# Designing a minibinder against a bacterial four helix bundle protein

The site on this bacterial four helix bundle protein mixes exposed hydrophobic side chains with arginines and lysines. A binder has to cover the nonpolar surface while leaving the nearby charges paired or in water.

Target sequence: MKFTDLVVWQKSHKLFLDIVEDVEGFPRKRAADIIATQILRSSGSISANIAEGNGRHKGKEYEHYLIVARGSLTETENWLIKCKDLGYINKTIYEERNKIIDEILRMLNSLIGKIRRNKLS

Starting binder, 92 residues: VSDFFDAIRDEFFEIFFKLSSLEEQLFDKVLRLAIKLDENDGDDDDDEEEDEFDRALAEFNKASDDLDFLLEIADDFGFDPDDFFEYYKKNI

The two are predicted to dock like this:
């Protein structure tokens, strides 16, 4: 199965693209550029780590990359909160992104749990 | 052998905690310096202030990169987030 067929990857990729659009609307300030750099980095890492795990041996290595992806997802949530509090995105956009983050989180936790219980044997 | 693995994990968690705290402190500094420079935007004000911002940003980026790398190592060695919480309770 190619990683592009994984729903969790597809949603993570879509989240990244949505955040790119959000960043394009940021004010032209050094502070906003700093936040933009961080959120693009963390959000890009979610799908990158899912893809990396899928391209390796199944089981333990796959679990490791899913855990890293989950960490990047949490970091992205942290930056979105800062964007909202600094006024770089409005509350409606924040809530929309947060819903997708929650969906991805549930998917990652489900996959990690399945790997831990059953092994991909 | 188990004691050796636990000692390595605890050392890793100590480094992770210190670096995470440093990253947060550096971020706050970078943001304050950026806001100060933004207030003077379009005015080639003080090279010293721009140099301070550049150094702080480089330090933040390095701390952030090192933290990302530590998180990758943690996952590779199977250090569970729950283990970090237990470490924190015992040592804080």
């Amino acid at each position: 199965m190619k990683f592009t067929d994984l729903v969790v990857w597809q949603k993570s990729h879509k989240l990244f693209l949505d955040i790119v659009e959000d960043v394009e609307g940021f004010p032209r300030k050094r502070a906003a550029d700093i936040i933009a750099t961080q959120i693009l980095r963390s959000s890009g890492s979610i799908s990158a780590n899912i893809a990396e795990g899928n391209g390796r041996h199944k089981g333990k290595e796959y679990e490791h990359y899913l855990i890293v992806a989950r960490g990047s997802l949490t970091e992205t949530e942290n930056w979105l909160i800062k964007c909202k509090d600094l006024g770089y995105i409005n509350k409606t956009i924040y809530e929309e992104r947060n819903k997708i983050i929650d969906e991805i989180l549930r998917m990652l936790n489900s996959l990690i749990g399945k790997i831990r219980r059953n092994k991909l044997s | 052998v188990s004691d050796f693995f636990d000692a390595i994990r605890d050392e890793f968690f100590e480094i992770f905690f210190k670096l995470s705290s440093l990253e947060e402190q550096l971020f706050d500094k970078v943001l304050r310096l950026a806001i100060k420079l933004d207030e003077n935007d379009g005015d080639d004000d003080d090279d010293e202030e721009e140099d301070e911002f550049d150094r702080a940003l480089a330090e933040f980026n390095k701390a952030s990169d090192d933290l990302d790398f530590l998180l990758e190592i943690a996952d590779d060695f199977g250090f569970d987030p729950d283990d970090f919480f237990e470490y924190y309770k015992k040592n804080i």

Structures and outcomes here are all computed, and none is measured.

At the start, the binder's first two helices cover target Ala31 and Ile34, and its aspartates pair with target Arg30, Arg41 and Arg116. Each design adds mutations to the incumbent, the best binder so far.

## 1. Positions 31, 37 and 41

With isoleucine in place of Leu31, lysine in place of Leu37 and glutamine in place of Asp41, the design is predicted to bind worse, and the starting binder stays.

In helix 1, Leu31 rests on target Ala31 and Leu37 on target Arg30, which loop residue Asp41 grazes. The variant cannot be placed reliably. Adding positive charge and removing an acid beside an arginine may be responsible.

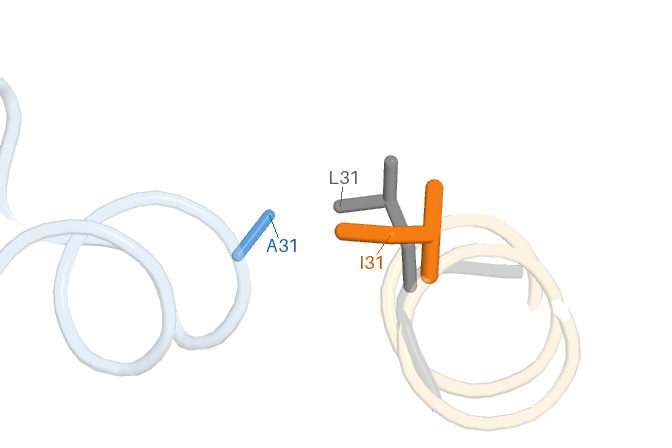
Isoleucine in place of Leu31 near target Ala31, overlaid on the incumbent's pose, with the old side chain gray, the new orange and the target blue. Here and below, any dashes link polar atoms that lie close in one sampled model; the text goes by what most predictions agree on, which may be fewer bonds.

## 2. Positions 47, 76, 80 and 84

This design has glutamate in place of both Asp47 and Asp76, asparagine in place of Asp80 and valine in place of Phe84. It comes out about level in the prediction and is not kept.

Loop position 80 loses its salt bridge to target Arg116, while binder Asp82 gains one to target Arg70, perhaps in compensation. The other mutated positions make no lasting contact.

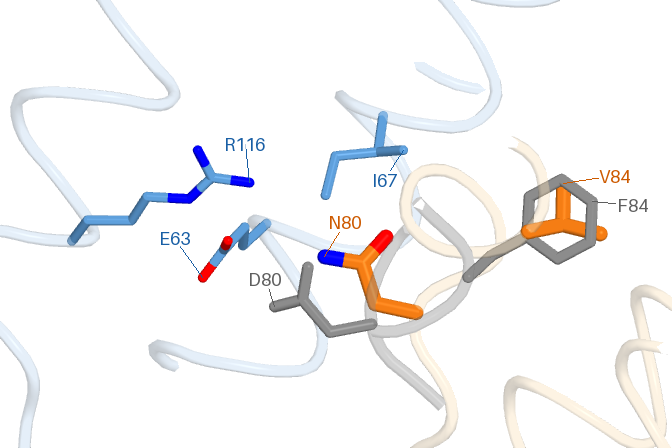
Asparagine in place of Asp80 and valine in place of Phe84, with target Glu63, Ile67 and Arg116 and the old binder overlaid on the new pose.

## 3. Positions 35 and 57

Leucine in place of Ile35 and tyrosine in place of Leu57 give what is expected to be a stronger binder, which becomes the incumbent.

In helix 1, Leu35 settles against target Ala31, which isoleucine only brushes. In helix 2, Tyr57 just reaches target Ile34 and Thr37. Either mutation could improve coverage of this largely nonpolar patch.

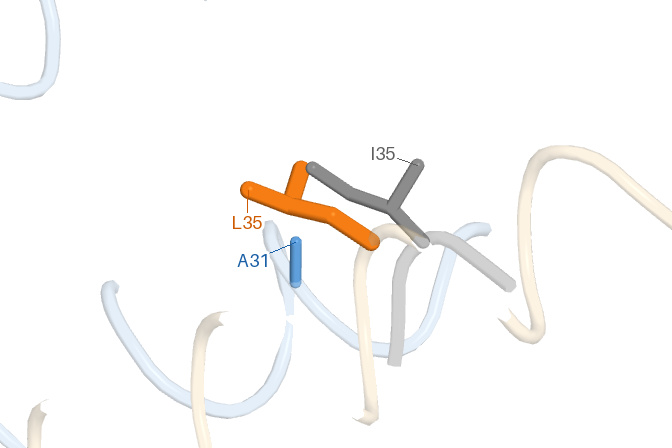
Leucine in place of Ile35, beside target Ala31.

## 4. Positions 37, 38 and 82

Glutamine in place of Leu37, glutamate in place of Asp38 and isoleucine in place of Asp82 are together predicted to be strongly deleterious, and are dropped.

In the incumbent, Leu37 lies against target Arg30, and Asp38 hydrogen-bonds to the backbone of target Arg30 and Ala31. Asp82, in helix 3, forms salt bridges with target Arg70 and Arg116. Disturbing both regions may explain why no dependable pose emerges.

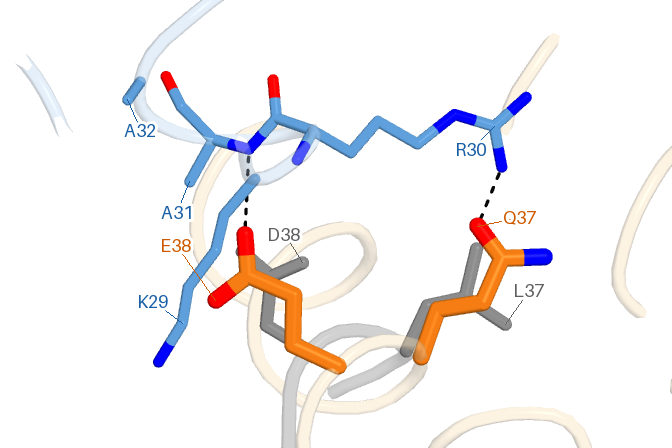
Glutamate in place of Asp38 and glutamine in place of Leu37, near target Lys29, Arg30 and Ala31.

## 5. Positions 38 and 79

Carrying glutamate in place of Asp38 and tyrosine in place of Phe79, this design comes out far behind in the prediction. The incumbent stands.

The pose is again uncertain. Loop residue Phe79 only skims target His64, so suspicion falls on position 38. Glutamate keeps the charge, but its extra methylene may push the carboxylate out of register with the target backbone.

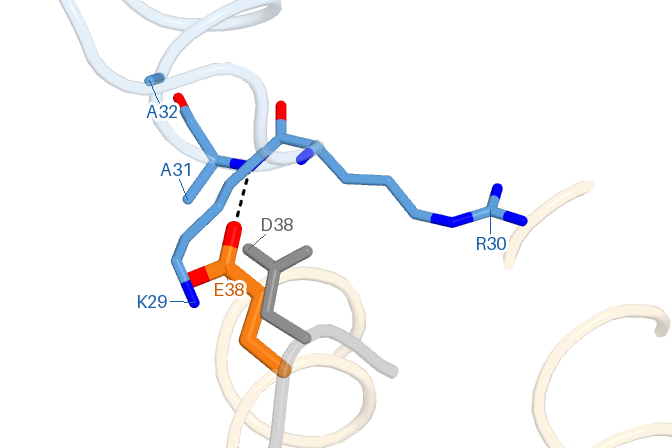
Glutamate in place of Asp38, near target Lys29, Arg30 and Ala31.

## 6. Positions 53 and 82

The design with isoleucine in place of Phe53 and arginine in place of Asp82 is inferior by the score and is set aside.

Phe53, in helix 2, covers target Arg30 and Ile34, and a smaller side chain may cover them less well. Binder Arg82 would bring positive charge toward target Arg70 and Arg116. Without a trustworthy pose, both explanations remain inferences.

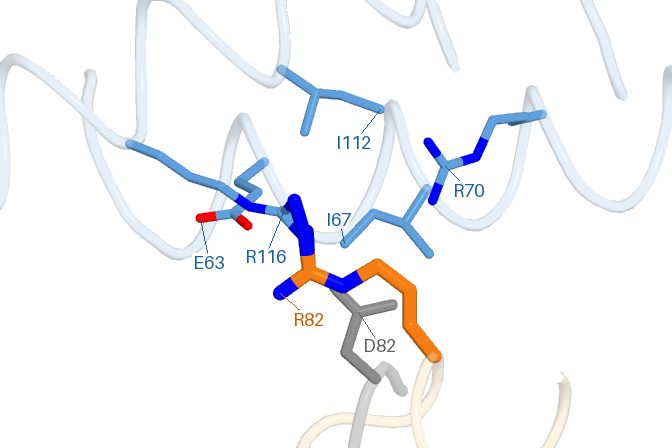
Arginine in place of Asp82, near target Glu63, Arg70 and Arg116.

## 7. Positions 54, 80 and 81

With glutamate in place of Asp54, asparagine in place of Asp80 and leucine in place of Pro81, the design is predicted to bind better. All three carry forward.

Asn80 hydrogen-bonds to target Glu63, its amide offering a donor that aspartate lacks. In helix 3, Leu81 only brushes target Ile67 and Val68, whereas proline sits against target His64 and Ile67. Position 54 makes no stable contact. Asn80 also appears in design 2 without a gain, so any benefit may depend on context.

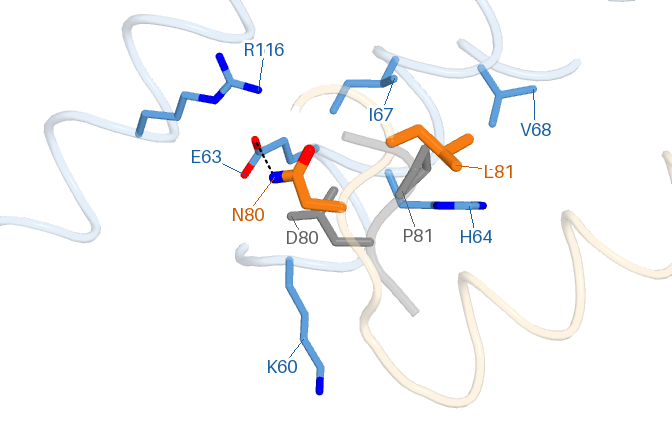
Asparagine in place of Asp80 and leucine in place of Pro81, near target Glu63, His64, Ile67 and Val68.

## 8. Positions 31, 50, 60 and 82

Here the binder has proline in place of Leu31, aspartate in place of Glu50, tyrosine in place of Phe60 and glutamate in place of Asp82. It is expected to be a much weaker binder and is discarded.

No reliable pose results. Proline probably disrupts helix 1 where it meets target Ala31. The other mutations may disturb Glu50's salt bridge to target Arg30, Phe60's packing against target Gln38, and Asp82's pairing with target Arg70 and Arg116.

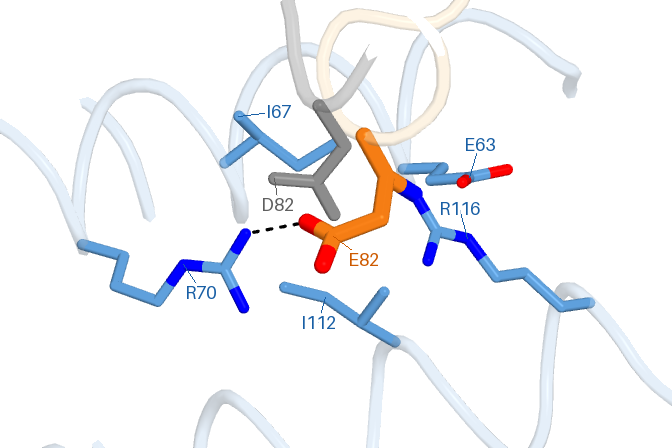
Glutamate in place of Asp82, near target Ile67, Arg70 and Arg116.

## 9. Positions 35, 50 and 82

Glutamate in place of Leu35, glycine in place of Glu50 and serine in place of Asp82 leave the design far inferior by the score. None is retained.

The variant's placement is unresolved. It puts a charge where leucine meets nonpolar target Ala31 and removes acids paired with target Arg30, Arg70 and Arg116, any of which could be costly.

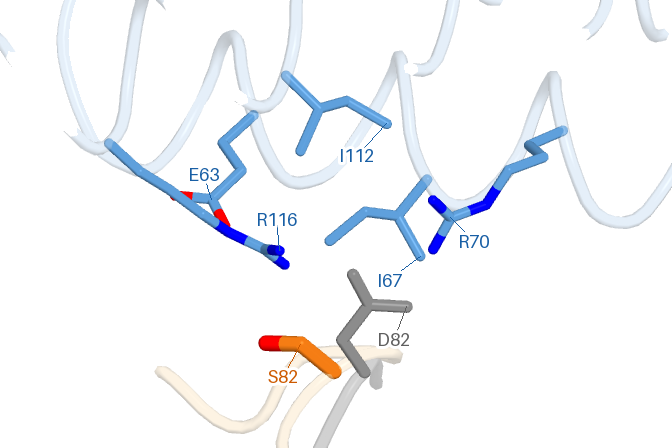
Serine in place of Asp82, overlaid on the incumbent's pose near target Ile67, Arg70 and Arg116.

## 10. Position 75

Glycine in place of Asp75 is predicted to be beneficial and joins the incumbent.

This helix 2 position now makes only glancing contact with target His64. Binder Asn80 trades its hydrogen bond to target Glu63 for packing against target Ile67. The gain belongs to this one mutation, though the contacts do not clearly explain it.

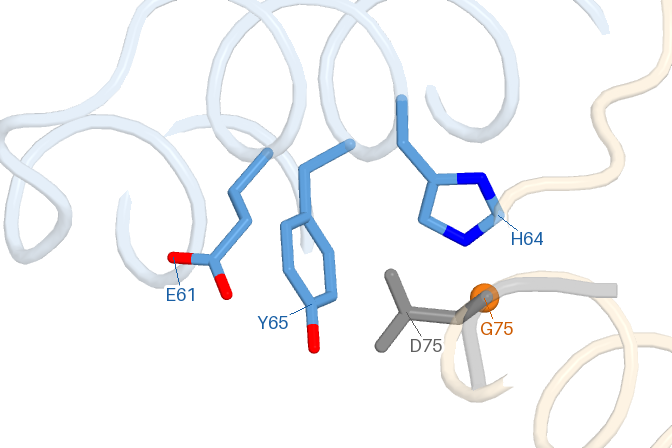
Glycine in place of Asp75, near target Glu61, His64 and Tyr65.

## 11. Position 64

Threonine in place of Ser64 is predicted to be neutral, so serine stays.

In helix 2, serine hydrogen-bonds to target Arg41, while threonine, with its added methyl group, leans against it instead. The two interactions seem to be of similar value.

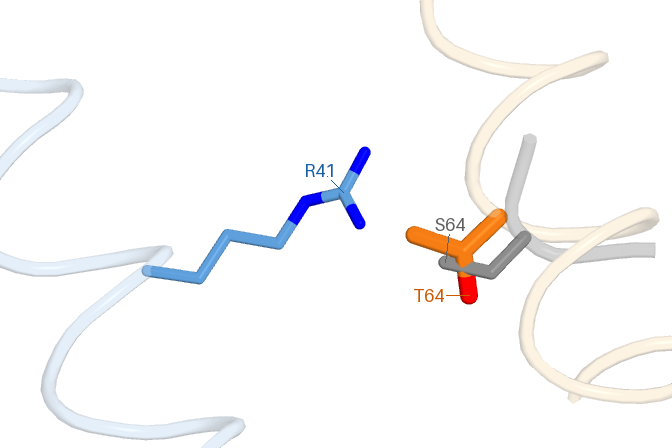
Threonine in place of Ser64, beside target Arg41.

## 12. Position 65

With methionine in place of Asp65, the design is expected to bind about as well as the incumbent, which remains.

The salt bridge from this helix 2 position to target Arg41 disappears, as does the one from binder Asp68. These pairs apparently add little, perhaps because water solvates the charges comparably well.

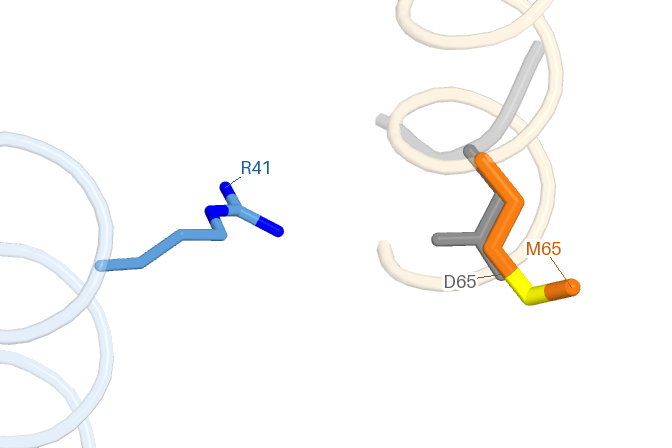
Methionine in place of Asp65, with target Arg41.

## 13. Positions 6, 30, 55 and 62

This design combines glutamate in place of Asp6, alanine in place of Val30, glutamate in place of Arg55 and arginine in place of Lys62. It comes out ahead in the prediction and takes over as incumbent.

Only position 30, in helix 1, touches the target, and alanine loosens its contact with target Ile34. Binder Tyr57 gains a hydrogen bond to target Gln38, while binder Phe27 and Asn80 lose their packing against target Lys82 and Ile67, respectively. The new bond may help, as may extra negative charge toward a basic site.

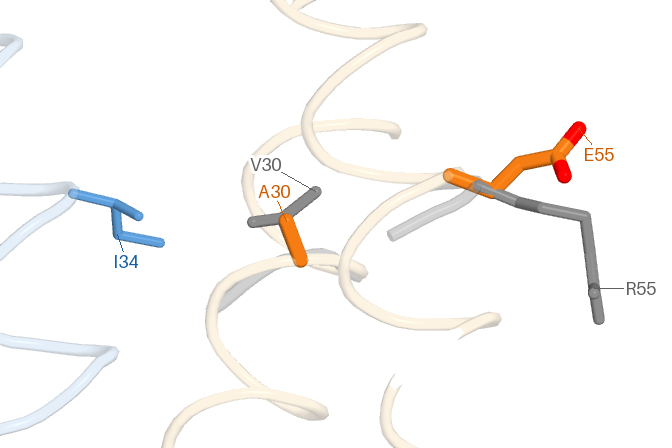
Alanine in place of Val30 and glutamate in place of Arg55, with target Ile34.

## 14. Positions 44 and 58

Glutamate in place of Asp44 and serine in place of Ala58 leave predicted binding essentially unchanged and are not adopted.

Neither loop position 44 nor helix 2 position 58 engages the target steadily, before or after, which fits the outcome.

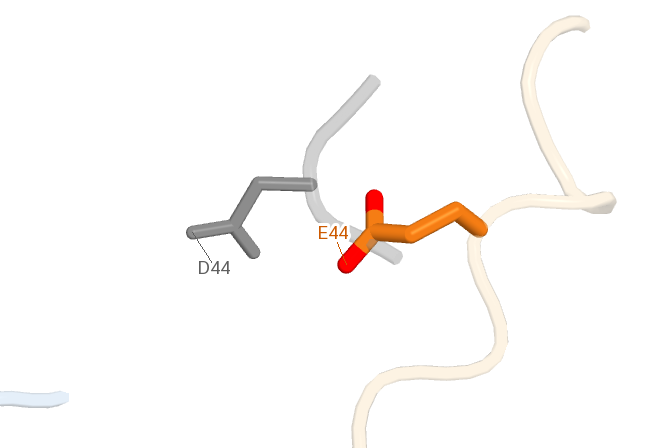
Glutamate in place of Asp44, with the old binder overlaid on the new pose and no target residue close enough to draw.

## 15. Positions 50 and 81

With alanine in place of Glu50 and histidine in place of Leu81, the design is predicted to bind worse. The incumbent holds.

Alanine cannot keep the salt bridge from helix 2 to target Arg30, and binder Asp38 loses its own bridge to that arginine. The more polar histidine only grazes target Ile67, which Leu81 by now rests against. A hydrogen bond from the backbone of binder Leu71 to target His64 also goes. Either mutation could account for the decline.

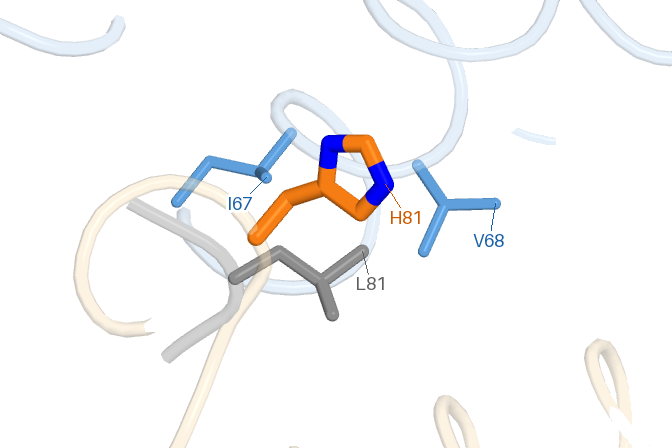
Histidine in place of Leu81, near target Ile67 and Val68.

## 16. Positions 23 and 74

Lysine in place of Glu23 and isoleucine in place of Ala74 make the design superior by the score, and both are kept.

Lys23, in helix 1, just reaches the oppositely charged target Glu75. Ile74, in helix 2, has no lasting target contact. Binder Leu81 now packs against target His64 and binder Phe85 against target Ile67, although binder Leu71 loses its backbone hydrogen bond. Closer seating of helix 3 may explain the gain.

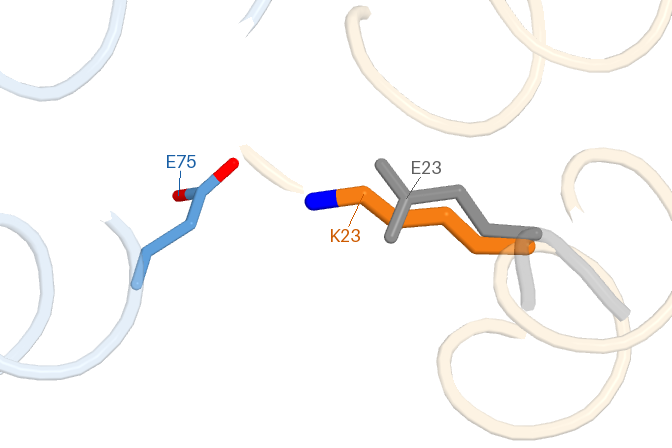
Lysine in place of Glu23, near target Glu75.

## The resulting binder

Design 16 is the best overall, carrying the mutations of designs 3, 7, 10, 13 and 16. It is predicted to bind far better than the start, with a confidently modelled interface.

Final sequence: VSDFFEAIRDEFFEIFFKLSSLKEQLFDKALRLALKLDENDGDDDDDEEEDEFEEAYAEFNRASDDLDFLLEIIGDFGFNLDDFFEYYKKNI

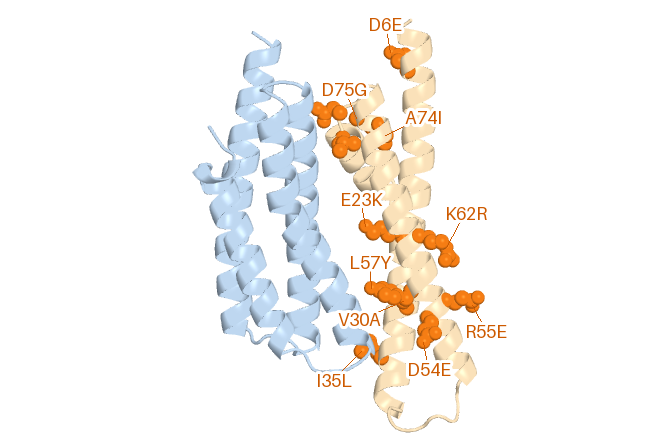
The whole final complex, with the target pale blue, the binder pale orange and side chains that differ from the start as orange spheres.

## What this target wants from a binder

The predictions favor hydrophobic cover flanked by acids. Binder Leu31, Ala34 and Leu35 surround target Ala31, while aromatic Phe27, Phe53 and Tyr57 cover target Ile34. In helix 3, nonpolar Leu81 and Phe85 meet target Ile67. Nearby, glycine is preferred to aspartate at binder position 75.

The favored acids are binder Asp38, at the backbone of target Arg30 and Ala31; Glu50, facing target Arg30; and Asp82, between target Arg70 and Arg116. Every design that replaces one falls behind in the prediction, even when charge is conserved, though none is mutated alone. Salt bridges to target Arg41 appear dispensable.

With the same caution about combined mutations, the predictions argue against proline or isoleucine at binder position 31, polar or charged replacements for Leu35, Leu37 and Leu81, and changes to the length or charge of those three acids.